# Tuning a minibinder against a PE domain protein

The target is a PE domain-containing protein from the bacterial family Pseudonocardiaceae, and the sequence used here may be just one domain of it. The site is a long, mostly helical surface that also takes in some loop residues.

Target sequence: MSDEGFEIDLADAQKAADVALPNLANHLRGPVTVLFSHEGLHGPGGNMPAVDNVQSVYAHYTDALAERLRHGREVIDATARTLRDIVTVYRRADGQI

The binder is a 92-residue minibinder with three helices.

Starting sequence: SKKKKLLKLIANLIDELQDLKEYLASDDDDEDYKKLEKALKENDFSEEDVKYIRSLVKKNEKFLKDIAKKDITEIINELKKLFAKVAKDDDD

The two are predicted to dock like this:
Amino acid sequence: MSDEGFEIDLADAQKAADVALPNLANHLRGPVTVLFSHEGLHGPGGNMPAVDNVQSVYAHYTDALAERLRHGREVIDATARTLRDIVTVYRRADGQI
Amino acid sequence: SKKKKLLKLIANLIDELQDLKEYLASDDDDEDYKKLEKALKENDFSEEDVKYIRSLVKKNEKFLKDIAKKDITEIINELKKLFAKVAKDDDD
């Protein structure tokens, strides 16, 4: 009885490690790339000539945001790996794999 | 026991994701944003260009808050449900 509940909970933990956390990490990849590229100052309608005066300050701002997201990706990826490893160890000790 | 160790590890993951949520959603004064606002004022940008740059800033801040508010919170809630279910089964 408790072993069957434990098996279900391991399956839920495995899904969090294999699906939910990797999907979240993947959502962060595009924005990190865009923020590091500094492409946003060109605007949707074309050039912004005055932007040269502030390009360095804008780049520092977008780099700070990109680093915050990159660190978040790193934490999420490490969490997923740790949880997956824990579930695998418990399943092997229980004789399931 | 294996279940007690799993419960502790799930609780630790929840705590780490709560910390990440707060880190991503932080509204503390951003030194780089303050420098950008100063540069906008000092360089006589047109009102249209200033509005566009400010919209980029707001879009980036909203994106970080949406990740924290929606995506990370949903995963935290799933882990809390898993913790509660494992804890209930451990009592049996």
């Amino acid at each position: 009885m408790s072993d069957e509940g434990f098996e279900i909970d391991l399956a839920d933990a495995q899904k969090a490690a294999d699906v939910a956390l990797p999907n979240l990490a993947n959502h962060l990849r595009g924005p990190v790339t865009v923020l590091f590229s500094h492409e946003g100052l060109h605007g949707p309608g074309g050039n912004m000539p005055a932007v040269d005066n502030v390009q360095s300050v804008y780049a520092h701002y977008t780099d700070a945001l990109a680093e915050r997201l990159r660190h978040g990706r790193e934490v999420i990826d490490a969490t997923a790996r740790t949880l997956r490893d824990i579930v695998t160890v418990y399943r092997r000790a229980d004789g399931q794999i | 026991s294996k279940k007690k160790k799993l419960l502790k590890l799930i609780a630790n993951l929840i705590d780490e994701l709560q910390d990440l949520k707060e880190y991503l959603a932080s509204d503390d004064d951003d030194e780089d944003y303050k420098k950008l606002e100063k540069a906008l004022k000092e360089n006589d940008f047109s009102e249209e260009d200033v509005k566009y740059i400010r919209s980029l800033v707001k879009k980036n801040e909203k994106f970080l808050k949406d990740i924290a508010k929606k995506d990370i919170t949903e995963i935290i809630n799933e882990l809390k449900k898993l913790f509660a279910k494992v804890a209930k089964d451990d009592d049996d």

Everything said here about structures and binding comes from computational prediction, not measurement. Each round mutates the template, meaning the best design so far, and is compared with it.

## Round 1: I10L

Binder I10 sits in helix 1. The starting design has no reliably modelled position on the target, so there are no contacts to assign to it.

Looking at I10L, the predicted binding verdict is favorable, and it becomes the template. The new leucine makes no consistent target contact, so the contacts don't explain the gain. Leucine generally suits a helix better than β-branched isoleucine does, which may help the binder's fold.

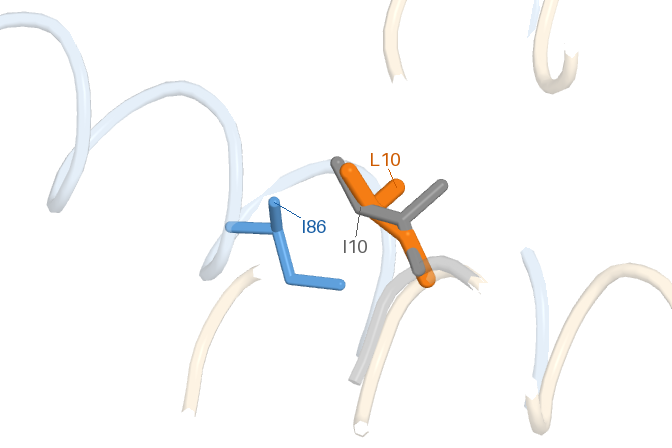
I10L beside target I86, with the old side chain in gray, the new one in orange and target residues in blue. Throughout, dashed lines are the polar contacts of just the one model drawn; the text counts only contacts that most of the models share.

## Round 2: K88L

Binder K88, in helix 3, only grazes target M1.

The predicted effect of K88L is reduced target engagement, so the template stays. The variant has no dependable docked position. Such a marginal contact hardly accounts for that, though replacing a probably exposed charge with a greasy side chain could favor competing arrangements.

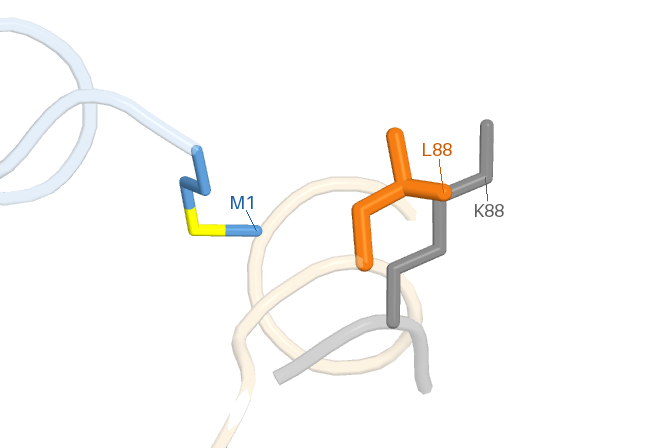
K88L shown with target M1.

## Round 3: L20R/D29N/L36F

Binder L20, in helix 1, lies against target G72, V75 and I76. In helix 2, D29 rests on target Y61 and forms a salt bridge with target R68, while L36 contacts target V57 and Y58.

Predicted binding with L20R/D29N/L36F worsens sharply, and the set is dropped. The model can no longer place the binder with confidence. Each mutation is a suspect: arginine brings charge to a nonpolar patch, asparagine cannot form the salt bridge, and phenylalanine needs more room than leucine.

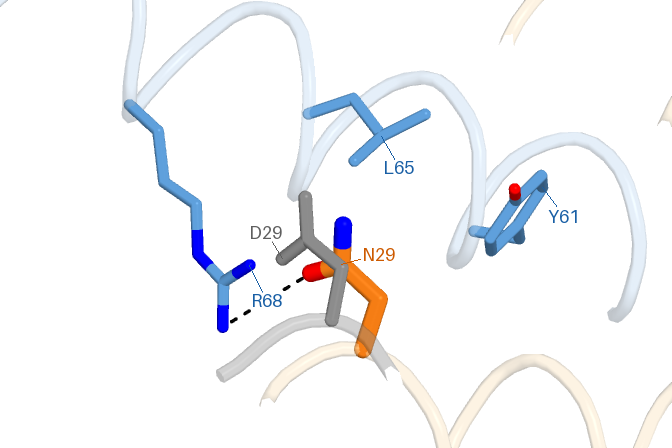
D29N with target Y61, L65 and R68.

## Round 4: Y23D/Y33E/K35R

Binder Y23, in helix 1, leans on target R68 and H71 and has a backbone hydrogen bond to R68. In helix 2, Y33 brushes target Y61 and K35 brushes target V57.

Predicted affinity after Y23D/Y33E/K35R is improved, and all three join the template. Binder D23 keeps the backbone hydrogen bond and adds a salt bridge to target R68, while E33 and R35 remain peripheral. Binder D29 loses its own bridge to that arginine, and binder L24 and L40 also give up contacts. The new charge pair is a plausible contributor, but this round doesn't isolate it.

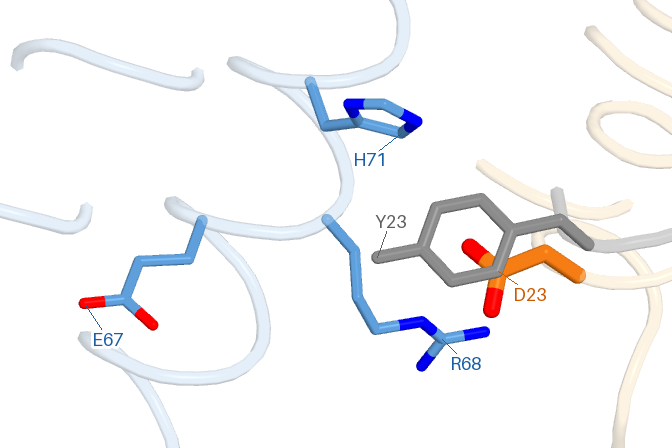
Y23D with target E67, R68 and H71.

## Round 5: D23K/L79P

Binder D23 holds the salt bridge and backbone hydrogen bond to target R68. Binder L79, in helix 3, sits against target L83.

The D23K/L79P form is predicted to grip the target less tightly and is not kept. Binder K23 hardly reaches target R68, P79 has no lasting contact, and K85 comes off target D9. Lysine facing arginine should be repulsive, and proline tends to disrupt a helix, so either could be responsible.

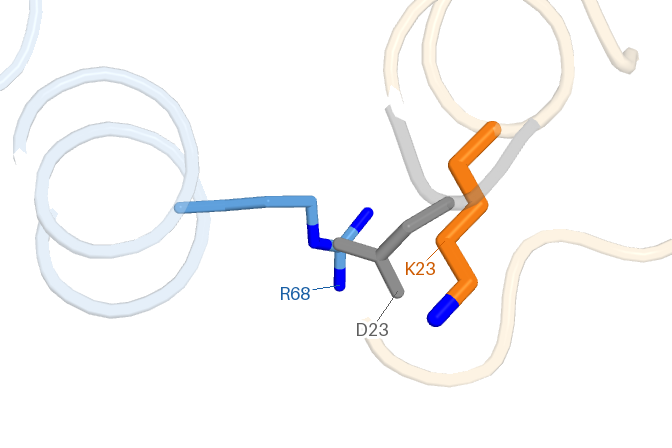
D23K with target R68.

## Round 6: A39F/L64K

Binder A39, in helix 2, touches target V54. Binder L64, in helix 3, touches target L69.

A39F/L64K gives a much worse binder in the prediction, so the template stands. No trustworthy pose emerges. Phenylalanine may be too large for the space alanine fills, and lysine would pay a desolvation cost against a leucine.

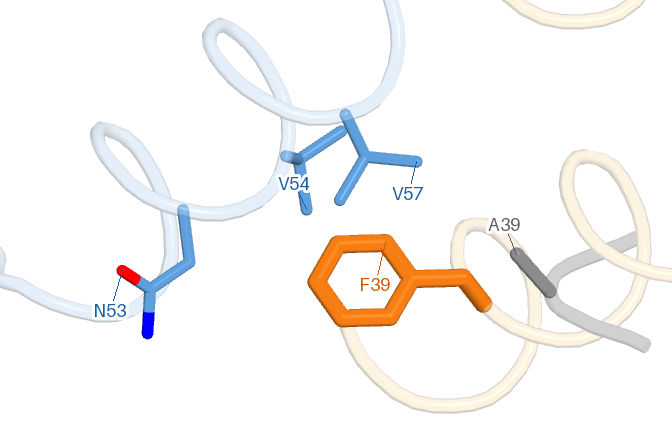
A39F with target N53, V54 and V57.

## Round 7: L20V/L82I

Binder L20 covers target G72, V75 and I76, and L82 in helix 3 rests on target D9.

For L20V/L82I, the computed binding verdict is favorable, and both are carried forward. Binder V20 keeps target G72 and V75 but lets go of I76, while I82 moves over to target D12 and A13. Elsewhere, binder K2 gains target Y90 and binder L24 engages target R68, as binder L6 and L79 lose contacts.

Both swaps preserve hydrophobicity while changing shape, so a subtle reseating of the helices may explain the gain. Neither can be credited alone.

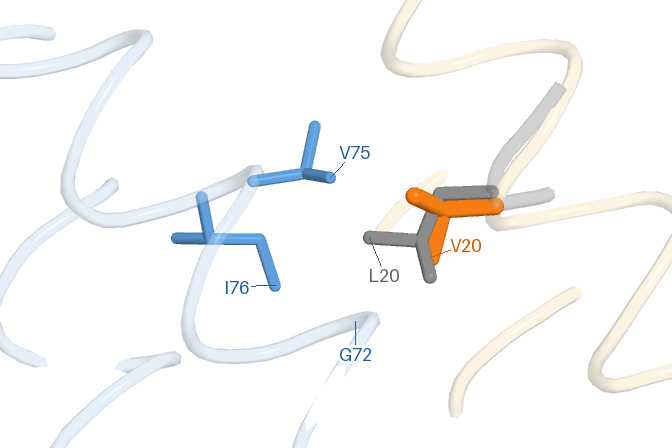
L20V with target G72, V75 and I76.

## Round 8: L9K/K58V/D92S

Binder L9, in helix 1, contacts target I86. Neither K58 in helix 3 nor D92 at the binder's tail touches the target consistently.

With L9K/K58V/D92S, modelled target engagement improves, making this the new template. Binder K9 lies against target T82, and V58 and S92 stay out of contact. The start of helix 1 changes partners: binder K2 and L6 lose their links to target Y90, K2 and K3 pick up target V89, and L6 picks up target D85. Lysine may suit an interface edge, where its stem can pack while its charge stays in water, but the other two mutations could act indirectly.

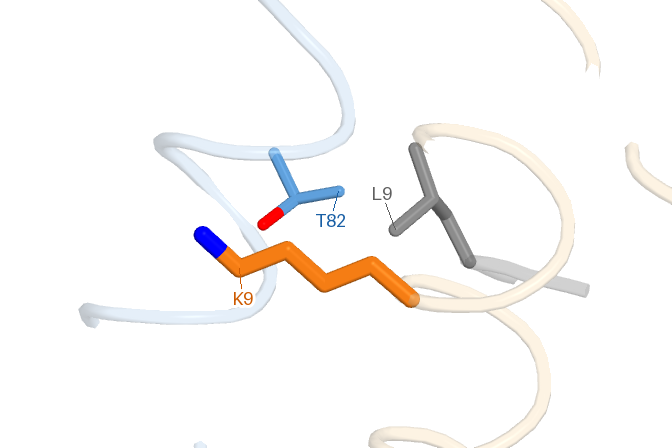
L9K with target T82.

## Round 9: L13Y/D71S/I75S

Binder L13, in helix 1, packs against target A78 and T82. In helix 3, D71 touches target L24, and I75 touches target A20 and L21.

Binding with L13Y/D71S/I75S is predicted to worsen greatly, and none is retained. Binder Y13 reaches target V75, A78 and T79. Binder S71 hydrogen-bonds to the backbone of target L24 and touches L28, while S75 shifts to target I76. Binder F63 and L64 both lose target L69, and F63 also loses target L28. Adding bulk on helix 1 while removing it from helix 3 may unseat this hydrophobic packing.

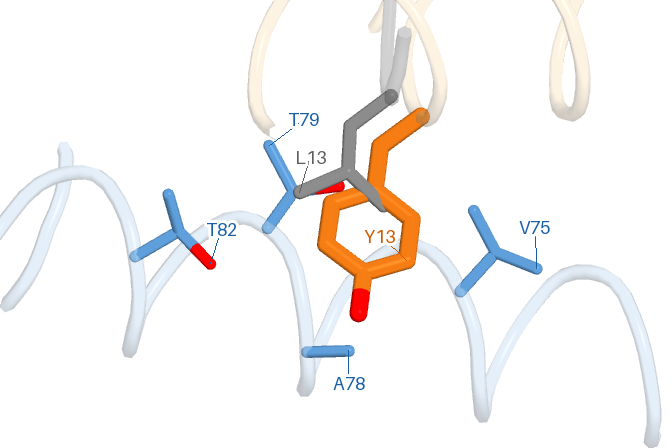
L13Y with target V75, A78, T79 and T82.

## Round 10: D32T

Binder D32, in helix 2, lies against target Y61.

Expected affinity after D32T is reduced, so aspartate stays. Threonine touches the same tyrosine, which leaves the loss unexplained by contacts. The missing negative charge or the added β-branch within a helix might matter.

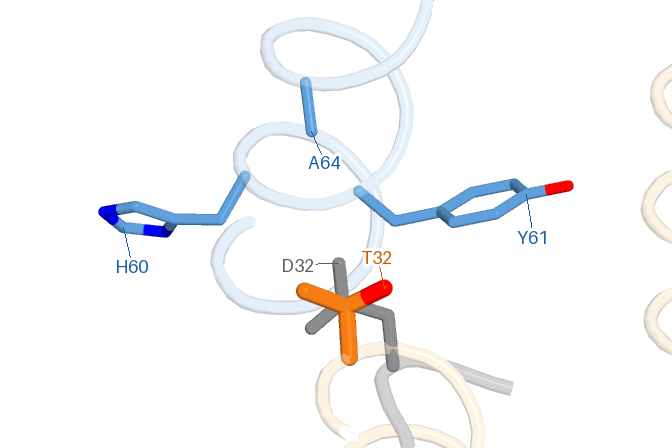
D32T with target H60, Y61 and A64.

## Round 11: K2E/L24R/F63N

In helix 1, binder K2 touches target V89, and binder L24 rests on target R68 and L69. Binder F63, in helix 3, sits among target L28, P31 and L69.

The K2E/L24R/F63N form grips far less tightly in the model and is discarded. Binder E2 still touches target V89, but R24 and N63 both fall out of steady contact, and a few gains elsewhere don't compensate. The likeliest cause is the loss of hydrophobic cover around target L69, possibly compounded by placing an arginine near target R68.

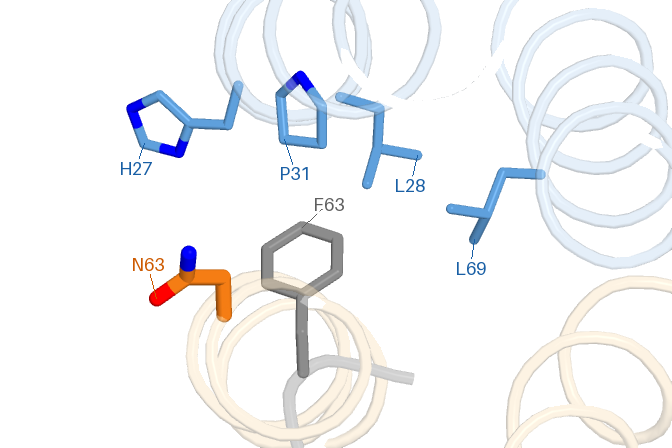
F63N with target H27, L28, P31 and L69.

## Round 12: L6N/D23S/D89W

Binder L6, in helix 1, spans target D85, I86 and V89, and D23 pairs with target R68. Binder D89, in helix 3, touches target F6 and sits near the like-charged target D9.

L6N/D23S/D89W brings essentially no change in predicted binding, and the template is kept. Binder N6 retains only target I86, and S23 keeps the backbone hydrogen bond without the salt bridge. Binder W89 spreads over target F6, D9, L10 and Y90. Its extra packing and the relief of charge repulsion may offset the losses, or none of these changes may matter much. Either way, the salt bridge looks dispensable in this combination.

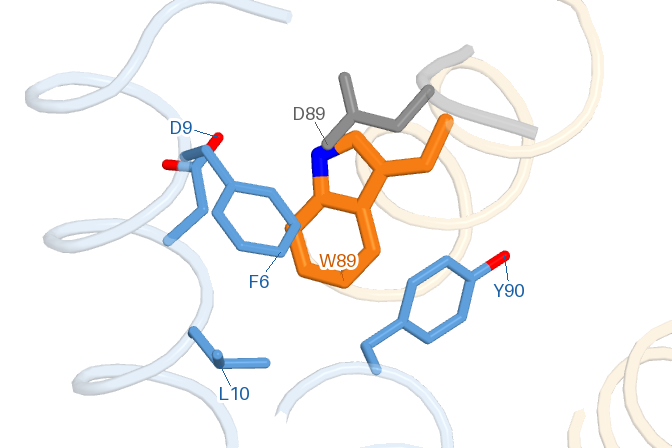
D89W with target F6, D9, L10 and Y90.

## Round 13: V86F

Binder V86, in helix 3, contacts target Y90 and has a backbone hydrogen bond to it.

Looking at V86F, the predicted verdict is neutral, so valine remains. The ring reaches target F6, L10, A13, I86 and Y90, but the hydrogen bond disappears. There seems to be room for an aromatic here, although a wider footprint doesn't automatically make a better design.

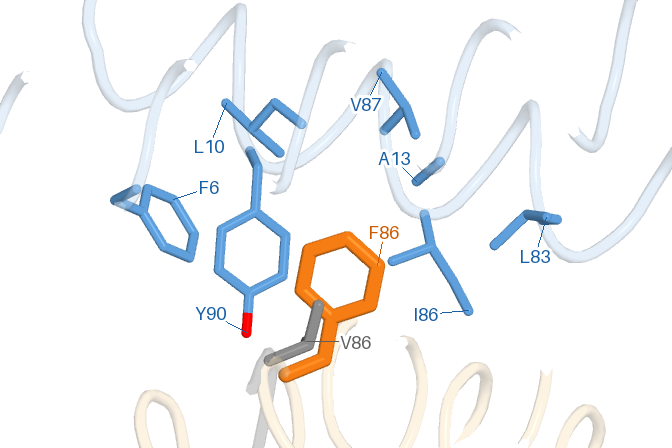
V86F with target F6, L10, A13, L83, I86, V87 and Y90.

## Round 14: L36Y

Binder L36 packs against target V57 and Y58.

The computed effect of L36Y is weaker engagement, and leucine stays. Tyrosine keeps the same partners, but binder F63 loses target L28. The larger ring may push the binder slightly out of place. That would fit the poor showing of L36F in round 3, though that mutation was not tested alone.

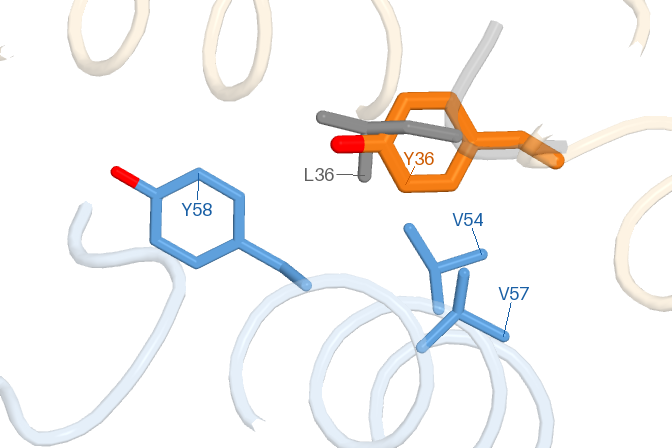
L36Y with target V54, V57 and Y58.

## Round 15: L17M

Binder L17, in helix 1, touches target V75.

Predicted binding with L17M holds about level, so the template is unchanged. Methionine extends to target I76 and T79 as well, and binder D71 gains a hydrogen bond to target H27. However, binder L24, L56 and F63 each lose some packing. The flexible side chain appears to redistribute contacts with no net benefit.

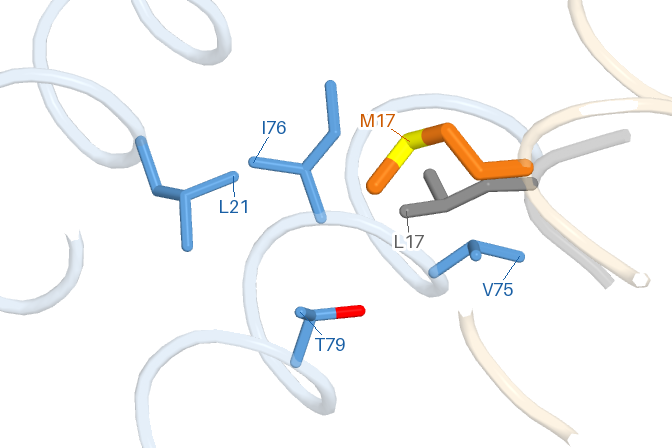
L17M with target L21, V75, I76 and T79.

## Round 16: N60Y

Binder N60, in helix 3, hydrogen-bonds to target Y61 and touches target L65.

Modelled affinity after N60Y is improved, and the mutation enters the template. The tyrosine packs against target L35 and L65 and hydrogen-bonds to target Y58. Binder A39 and N43 gain target V54 and binder D90 gains target Y90, while binder I75 loses target A20 and K85 loses a salt bridge to target D9.

This is a single mutation, so the credit is clear. Tyrosine probably fits because its ring covers the leucines while its hydroxyl finds a polar partner.

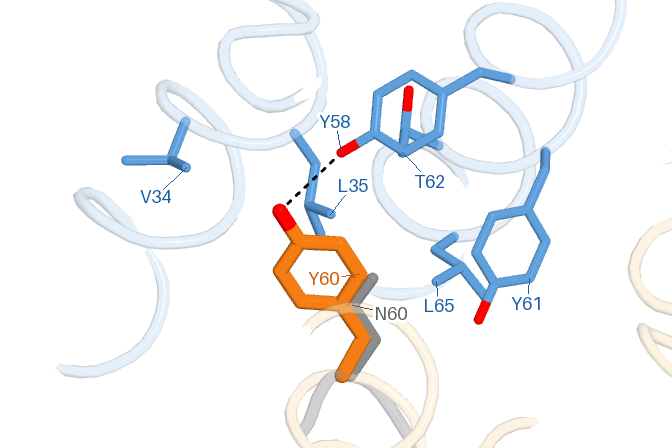
N60Y with target V34, L35, Y58, Y61, T62 and L65.

## Round 17: F45Y/V86F

Binder F45, in the loop between helices 2 and 3, nestles against target M48, P49, V51 and V54. Binder V86 rests on target Y90.

The F45Y/V86F form is expected to grip much less tightly and is not adopted. The binder docks differently, with Y45 touching target M48 and A50 and hydrogen-bonding to the A50 backbone, and F86 lying on target A13, A16 and L83. Since V86F alone is neutral on the previous template, suspicion falls on F45Y or on the combination. A hydroxyl may be hard to accommodate in the nonpolar patch that phenylalanine occupies.

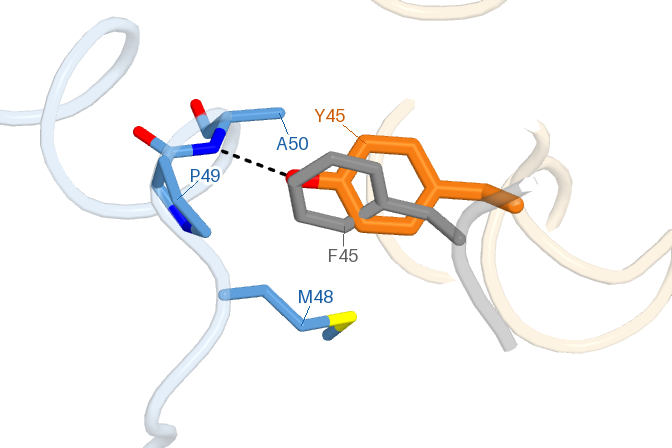
F45Y with target M48, P49 and A50.

## The resulting design

The best design comes from round 16 and carries L9K/I10L/L20V/Y23D/Y33E/K35R/K58V/N60Y/L82I/D92S. It is predicted to bind far better than the start, with a confidently modelled interface.

Final sequence: SKKKKLLKKLANLIDELQDVKEDLASDDDDEDEKRLEKALKENDFSEEDVKYIRSLVVKYEKFLKDIAKKDITEIINELKKIFAKVAKDDDS

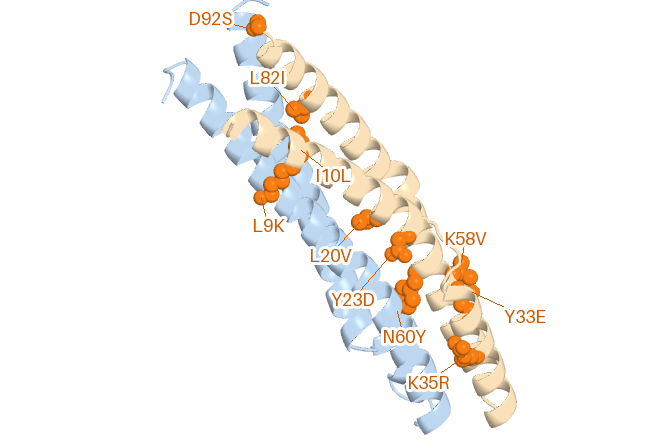
The whole final complex, with the target in pale blue, the binder in pale orange and side chains that differ from the start as orange spheres.

## What this target wants

The predictions favor a long, mainly hydrophobic interface involving all three binder helices. Binder L24, F63 and L64 cover target L69, with F63 also reaching target L28 and P31. Binder L13, V20 and I75 provide aliphatic packing nearby. Designs that put polar or charged residues at these positions fare much worse, though always with several mutations at once.

Size preferences are local. The models favor tyrosine at binder position 60, against target L35, L65 and Y58, but leucine over tyrosine at 36. More tentatively, they favor a small residue at 39 and phenylalanine at 45. Extra reach at 17 or 86 brings no predicted gain.

Among the binder's polar positions, aspartate is preferred to threonine at 32. Aspartate at 23 complements target R68, although serine is tolerated in one combination, and lysine is preferred to leucine at 88. The predictions suggest avoiding positive charges facing target R68, proline within helix 3, and polar groups in the hydrophobic patches unless they have a partner to bond with.